# Side-chain swaps in a nanobody designed against a cell wall galactomannoprotein

The target is a cell wall galactomannoprotein from Conoideocrella luteorostrata.

Target sequence: MKPTTITLLAVASLAQGLVVPRDQKTVTDVLTGVQTGIDNLDTAVKSCCSNLGGLLDASNKLIAAITGGTSTVSSSTPLTLIEAIKIIKPVQAVEAHAKTLVSDIKGQKAQIVQAGLCGVFAQQIETINGDSQQLVKTTVGKVPQIAQSVATKVAQGILDVLADAKDAFSAANCK

Starting nanobody, numbered sequentially along the chain: DVQLQASGGGSVQAGGSLRLSCVASQNISRFSLMGWYRQVPGSQRERVALIYKGGIDYAGSVEGRFTISRDNAKNSIYLQMNNLKPEDSAVYYCRADRSGTYWGQGTQVTVSS

Folding the sequences together gives this model.
Amino acid sequence: MKPTTITLLAVASLAQGLVVPRDQKTVTDVLTGVQTGIDNLDTAVKSCCSNLGGLLDASNKLIAAITGGTSTVSSSTPLTLIEAIKIIKPVQAVEAHAKTLVSDIKGQKAQIVQAGLCGVFAQQIETINGDSQQLVKTTVGKVPQIAQSVATKVAQGILDVLADAKDAFSAANCK
Amino acid sequence: DVQLQASGGGSVQAGGSLRLSCVASQNISRFSLMGWYRQVPGSQRERVALIYKGGIDYAGSVEGRFTISRDNAKNSIYLQMNNLKPEDSAVYYCRADRSGTYWGQGTQVTVSS
Repeated sequence: MKPTTITLLAVASLAQGLVVPRDQKTVTDVLTGVQTGIDNLDTAVKSCCSNLGGLLDASNKLIAAITGGTSTVSSSTPLTLIEAIKIIKPVQAVEAHAKTLVSDIKGQKAQIVQAGLCGVFAQQIETINGDSQQLVKTTVGKVPQIAQSVATKVAQGILDVLADAKDAFSAANCK
Repeated sequence: DVQLQASGGGSVQAGGSLRLSCVASQNISRFSLMGWYRQVPGSQRERVALIYKGGIDYAGSVEGRFTISRDNAKNSIYLQMNNLKPEDSAVYYCRADRSGTYWGQGTQVTVSS
């Protein structure tokens, strides 16, 4: 069975004899991919719910960016303190784009209820929330130990945005 | 056009089991979502179970008792309903989404105490 492009990419990044990328660029590339996935999902949300296939596709691509990003960060070399500082702005950018996405999802709630999709949105939000917590944990683990509490605090904004989305689409709040 | 044929309803005693089937007229791999809803007279249809690329979603009242599955080779989805209760009595409708939402005719499930 031939490896797929996704399998080849994962194997190539771990191939013996290649320089393992240090670091900040690896993490910022992951964050950029997640931000792009957020923005693509936001575009699909604004057309909710006439193209459910496109919406689910965008959501699943964001999930794949997060889980693939977690694997990529897990296998990267630890960051120096200076490198960790340089990812703060990319993290804050992801948070800002996540806030926009969550605001736009909430703006579609009446249509989501009418289409009978509360459960689908709740499930996808729960998956994104859980996978994002793992990406945050993995990325903080690459930060020097002396700075890990600060790194956790910086990332908390993203997790708070996702918790807000989870609450908005709970069984009690989306029926 | 999409046609959905639901079957497998019937009468059972509380605690019993039934398996519903829904056969589509088209290749179900092309639907973004399929699932089951149910309706009692005088109420709106309520979600029971949905299956889609990315997950499975159950109503809280059926989670742990009902299992949705799909078989692409048979163009079918199924609902295995275990430990049935009288409040599960309803007409069960199959749903499929592609460019729009399509519904089956429904199959009656009746659970006696």

All structures and binding effects here are model predictions, and experiments might show otherwise.

(1) The first mutant carries Y52E in the binder's CDR2, where the tyrosine rests on target L56, V120 and Q124. The swap is predicted to be strongly deleterious. No reliable binding pose emerges, probably because a charged carboxylate is a poor substitute for a ring on this partly hydrophobic patch.

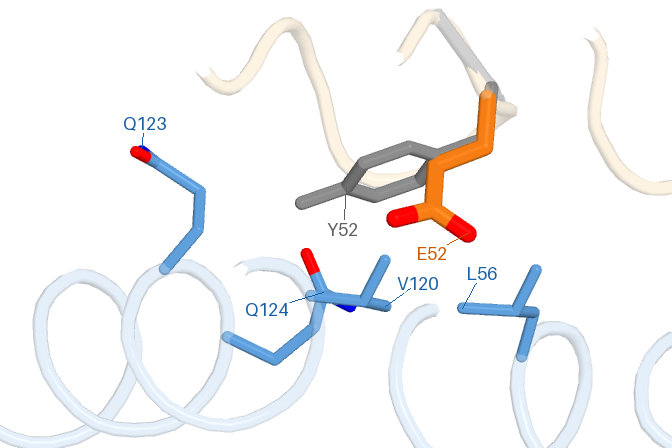
Binder Y52E overlaid on the earlier pose near target L56, V120, Q123 and Q124, with the old side chain gray, the new one orange and target residues blue. Only one of the repeated predictions is pictured each time, with dashes for its possible hydrogen bonds; a bond that most other predictions lack is treated as absent in the text.

(2) S32P and M34V both alter CDR1. S32 lies against target L52, while M34 has no consistent target contact. Together they are expected to reduce affinity, and the mutant's placement is uncertain. Proline may distort the loop, or valine may disturb the nanobody's own packing.

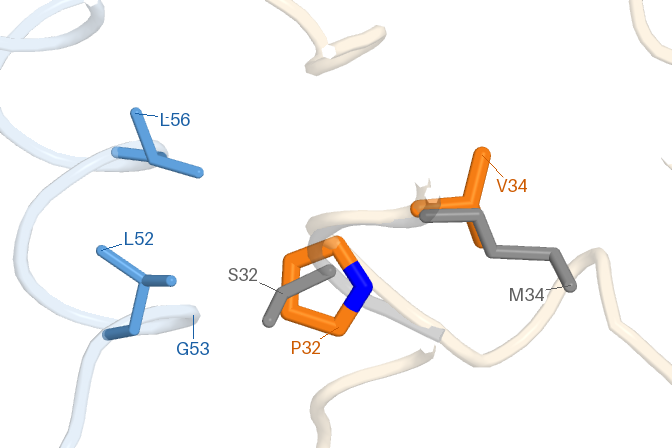
S32P and M34V overlaid on the earlier pose, with target L52, G53 and L56.

(3) Y52V replaces the ring on target L56, V120 and Q124, and R95Y replaces a CDR3 arginine that hydrogen-bonds to the backbone of target A115. The pair is predicted to be highly deleterious. The model cannot settle on a complex. Valine may be too short to span the patch, although either swap could be responsible.

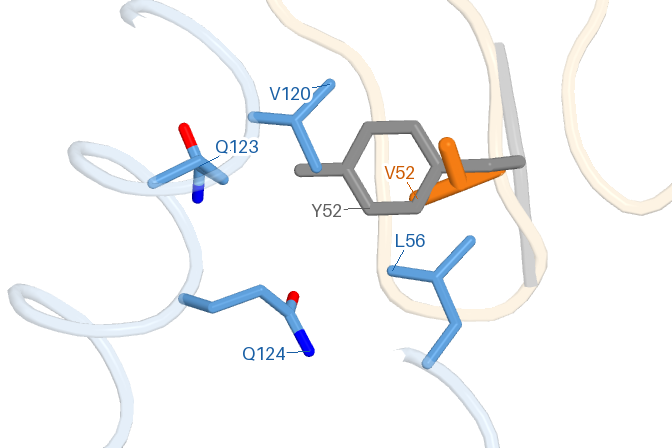
Y52V overlaid on the earlier pose, with target L56, V120, Q123 and Q124.

(4) Y52W puts a larger ring in place of the tyrosine on target L56, V120 and Q124. It is expected to enhance affinity greatly, and this mutant becomes the parent sequence. W52 keeps those contacts, reaches target Q123 and hydrogen-bonds to Q124. The pose shifts: binder S32 now packs against target G53 and bonds to its backbone, and binder L33 reaches target L56. Binder Y37 and R95 lose their hydrogen bonds to target G116 and A115. Broader packing on the target's helices appears to outweigh those losses.

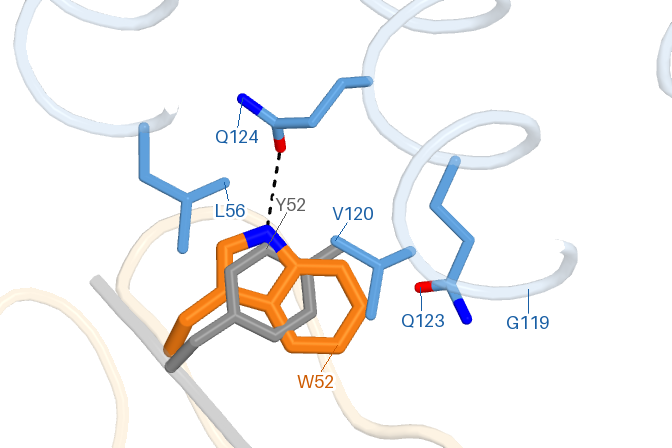
Y52W with target L56, G119, V120, Q123 and Q124.

(5) K53T shortens a CDR2 residue that lies against target N60. The swap is predicted to be neutral and is not kept. Threonine only grazes N60, and binder W52 loses its packing against target Q124. Meanwhile, binder Y37 bonds to the target's A115 backbone, and binder R47 and D97 meet target G116 and L52, respectively. These changes may offset one another.

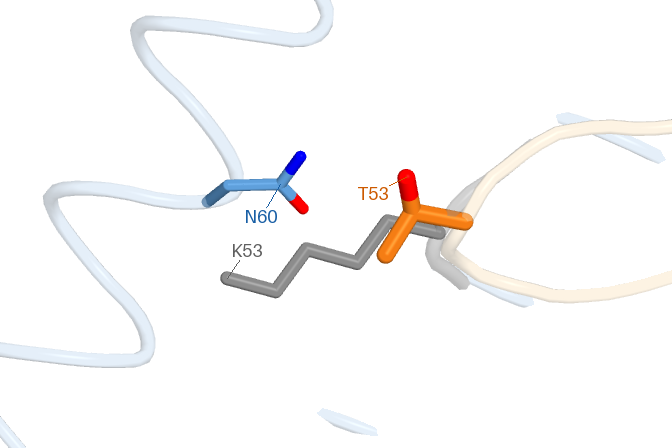
K53T with target N60.

(6) D57S changes a CDR2 aspartate that sits against target G119, and R95Y changes an arginine that now only brushes target L52. The combination is expected to reduce affinity sharply. No dependable pose is found. R95Y has now appeared in both this mutant and mutant 3, but never alone, so its role remains unresolved.

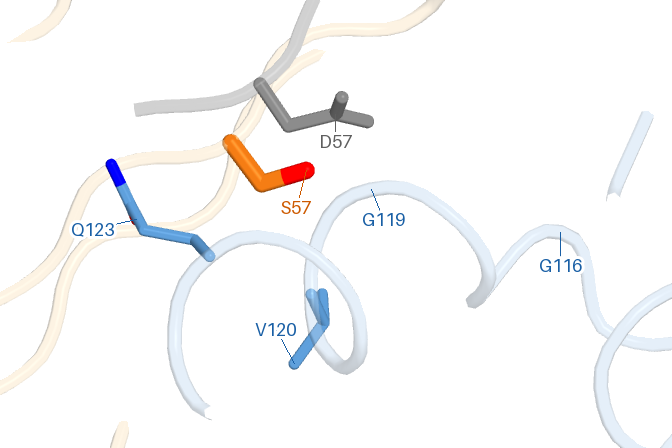
Binder D57S with target G116, G119, V120 and Q123.

(7) D97F introduces an aromatic ring in CDR3, where the aspartate lightly contacts target L52 and G53. The predicted effect is strongly deleterious, and the mutant has no well-defined pose. The old contacts are too slight to explain this, but the aspartate may help to shape the loop.

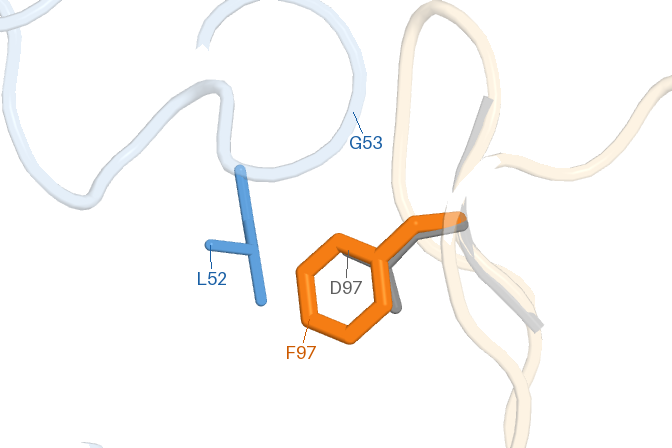
D97F overlaid on the earlier pose, with target L52 and G53.

(8) This mutant combines S32N with L50P. Binder S32 packs against target G53 and L56 and hydrogen-bonds to the G53 backbone and to target D57. L50, in CDR2, skims target L117 and V120. A reduction in affinity is expected. N32 keeps the G53 interactions but loses L56 and D57. Binder P50 and L33 pack against V120, and binder Y37 and R95 regain their starting hydrogen bonds, while R47 loses its bond to the target's G116 backbone. The cost cannot be assigned to either swap from this mutant.

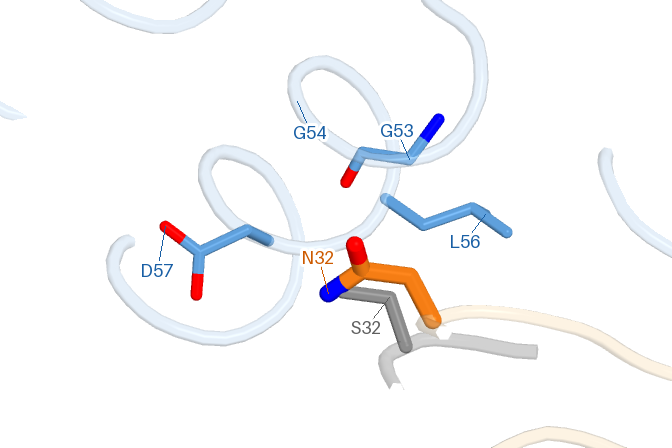
S32N with target G53, G54, L56 and D57.

(9) D97T places a small, uncharged side chain at the CDR3 position bordering target L52 and G53. It is predicted to be deleterious. The nanobody adopts a different pose, with T97 against target V120, which suggests that the aspartate helps to maintain the parent's orientation.

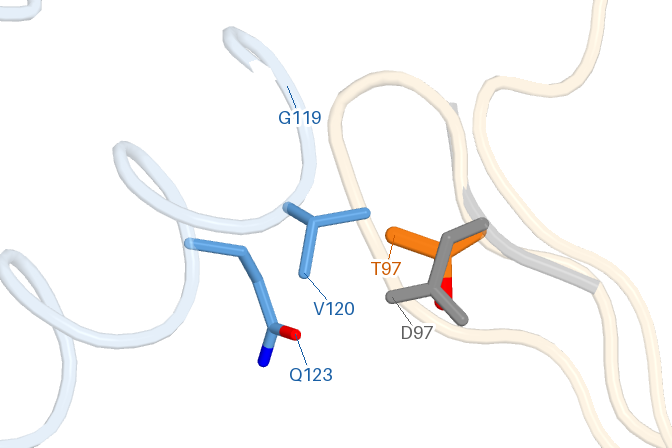
D97T with target G119, V120 and Q123, and the old binder overlaid on the new pose.

(10) L50P is now made alone, replacing the leucine that skims target L117 and V120. Affinity is expected to fall steeply. P50 makes only marginal contact with target G116 and V120. Binder R47 again loses its bond to G116, although binder L33, R95 and D97 gain contacts. Proline lacks a backbone NH and probably disturbs the strand leading into the CDR2 loop. It could account for the loss in mutant 8, where S32N may even have softened the effect.

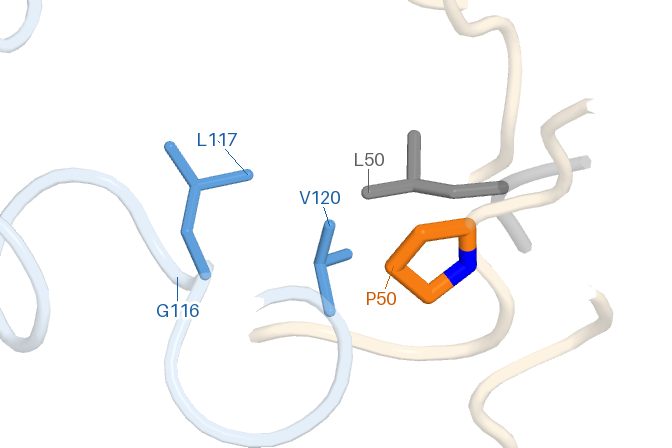
L50P with target G116, L117 and V120.

(11) L33R and L50W enlarge two binder leucines. L33, in CDR1, packs against target L52 and L56, while L50 lies at the edge of target L117 and V120. The model predicts a severely deleterious effect and cannot place the nanobody with confidence. A charge against the target's leucines, crowding by tryptophan, or both may be responsible.

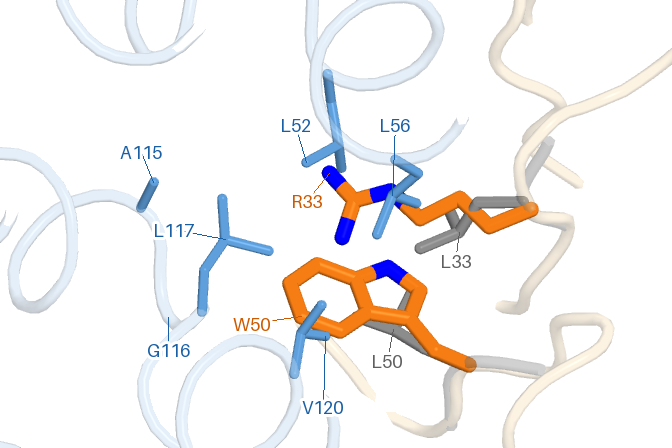
L33R and L50W overlaid on the earlier pose, with target L52, L56, A115, G116, L117 and V120.

(12) L33T changes the same leucine on target L52 and L56, and I56L changes a CDR2 residue whose backbone hydrogen-bonds to target Q123. This mutant is expected to reduce affinity substantially, and its pose is unresolved. Threonine would offer less hydrophobic surface to the target's leucines, but a contribution from I56L cannot be excluded.

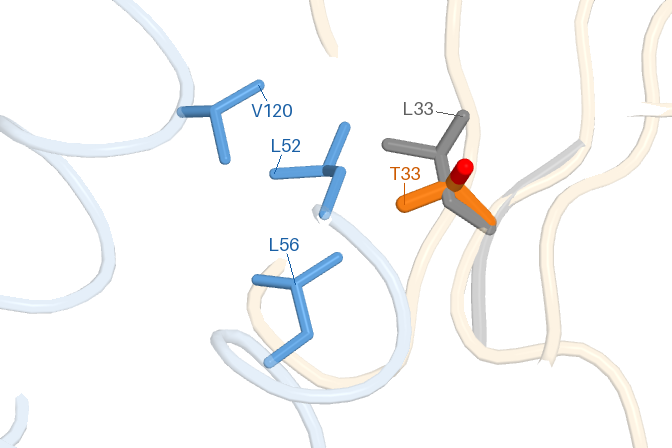
L33T overlaid on the earlier pose, with target L52, L56 and V120.

(13) R98S removes a long, charged CDR3 side chain that grazes target N51, G53 and G54. The prediction is neutral, so the parent sequence stays. S98 forms a backbone-to-backbone hydrogen bond with G53. Binder Y37 and D97 gain contacts with target A115 and L52, while W52 loses its packing against target Q124. The arginine appears dispensable.

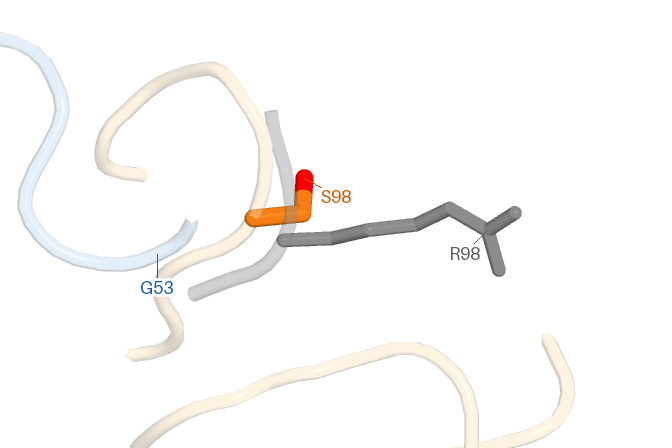
R98S with target G53.

(14) R98S is next paired with W52F. The tryptophan covers target L56, V120, Q123 and Q124 and hydrogen-bonds to Q124, while R98 remains peripheral, near target N51, G53 and G54. The pair is predicted to be beneficial, and both swaps enter the parent sequence. F52 keeps the packing against V120, Q123 and Q124 but gives up L56 and the hydrogen bond. S98 stays at the margin, and binder D97 packs against target L52. Because R98S alone is neutral, W52F probably drives the gain, though it is untested on its own. The contacts do not explain the improvement, but they suggest that the ring matters more than its hydrogen bond.

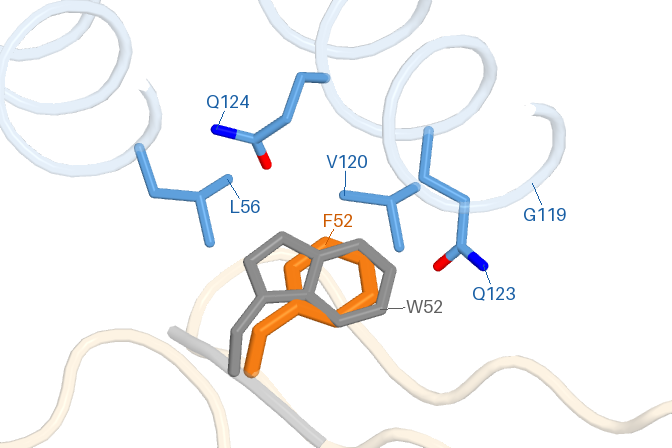
W52F with target L56, G119, V120, Q123 and Q124.

(15) D57L replaces the binder aspartate on target G119, and S99P replaces a CDR3 serine in faint contact with target N51. A large reduction in affinity is expected. No credible pose forms. The lost carboxylate and the constraint that proline places on the loop are both plausible causes.

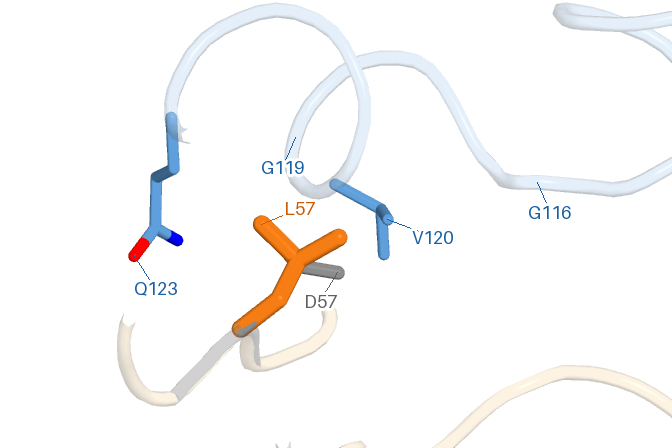
Binder D57L overlaid on the earlier pose, with target G116, G119, V120 and Q123.

(16) D57I alone puts a branched hydrophobic side chain at the position facing target G119. It is predicted to be strongly deleterious. I57 still packs against G119, but the hydrogen bond to target Q123 moves from the backbone of binder I56 to that of binder G54. Together with the serine and leucine mutants, this suggests that aspartate helps to position CDR2 in a way that packing alone does not.

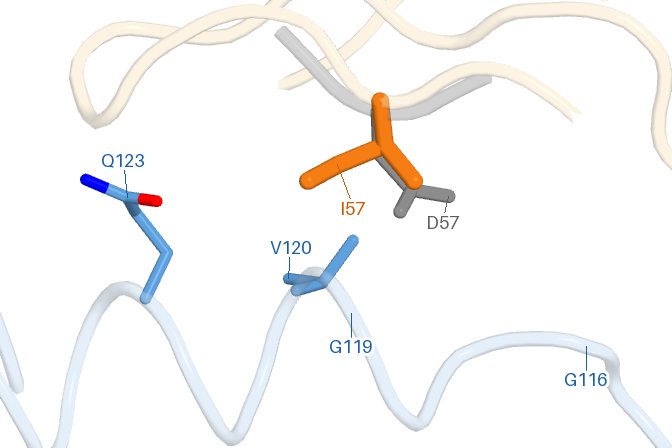
Binder D57I with target G116, G119, V120 and Q123.

(17) D97P changes the CDR3 aspartate that now rests on target L52. The swap is expected to reduce affinity considerably, and the model gives no trustworthy complex. Phenylalanine, threonine and proline all fare worse here despite their different shapes, which points to a role for the aspartate itself, perhaps in organizing the loop.

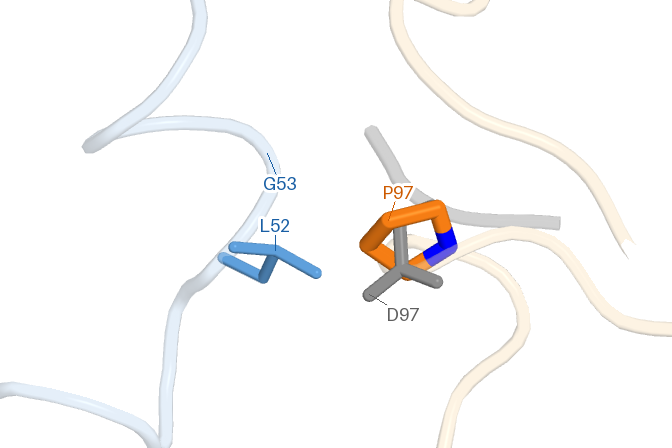
D97P overlaid on the earlier pose, with target L52 and G53.

The best design overall is mutant 14, which differs from the start by Y52F and R98S. Its interface is modelled with confidence, and it is expected to bind far more strongly than the starting nanobody.

Final sequence: DVQLQASGGGSVQAGGSLRLSCVASQNISRFSLMGWYRQVPGSQRERVALIFKGGIDYAGSVEGRFTISRDNAKNSIYLQMNNLKPEDSAVYYCRADSSGTYWGQGTQVTVSS

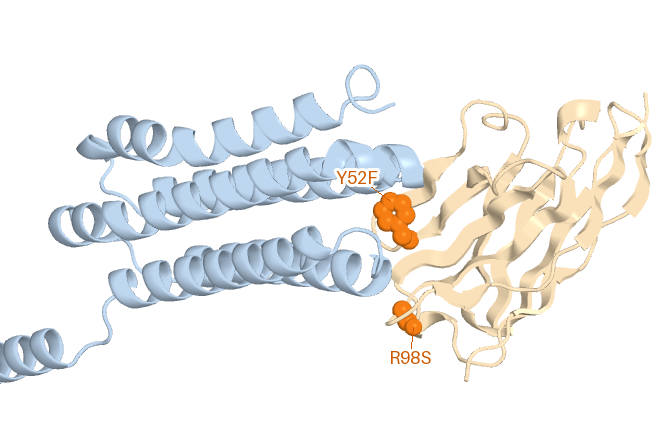
The final complex, with the target pale blue, the binder pale orange and the side chains that differ from the start as orange spheres.

Against this target, the predictions favor an aromatic ring at binder position 52 to cover target V120, Q123 and Q124, with phenylalanine in the best design. They favor retaining the binder's hydrophobic L33 on target L52 and L56 and its small, polar S32 beside target G53, although these two positions are changed only alongside other swaps. Hydrogen bonds from binder R47 to the target's G116 backbone, and from the binder's I56 backbone to target Q123, complete the modelled interface.

Aspartate is preferred at binder positions 57 and 97 despite its modest contacts, whereas position 53 tolerates threonine and position 98 tolerates serine. The predictions argue against glutamate at binder position 52, proline at 50, hydrophobic replacements at 57, and phenylalanine, threonine or proline at 97.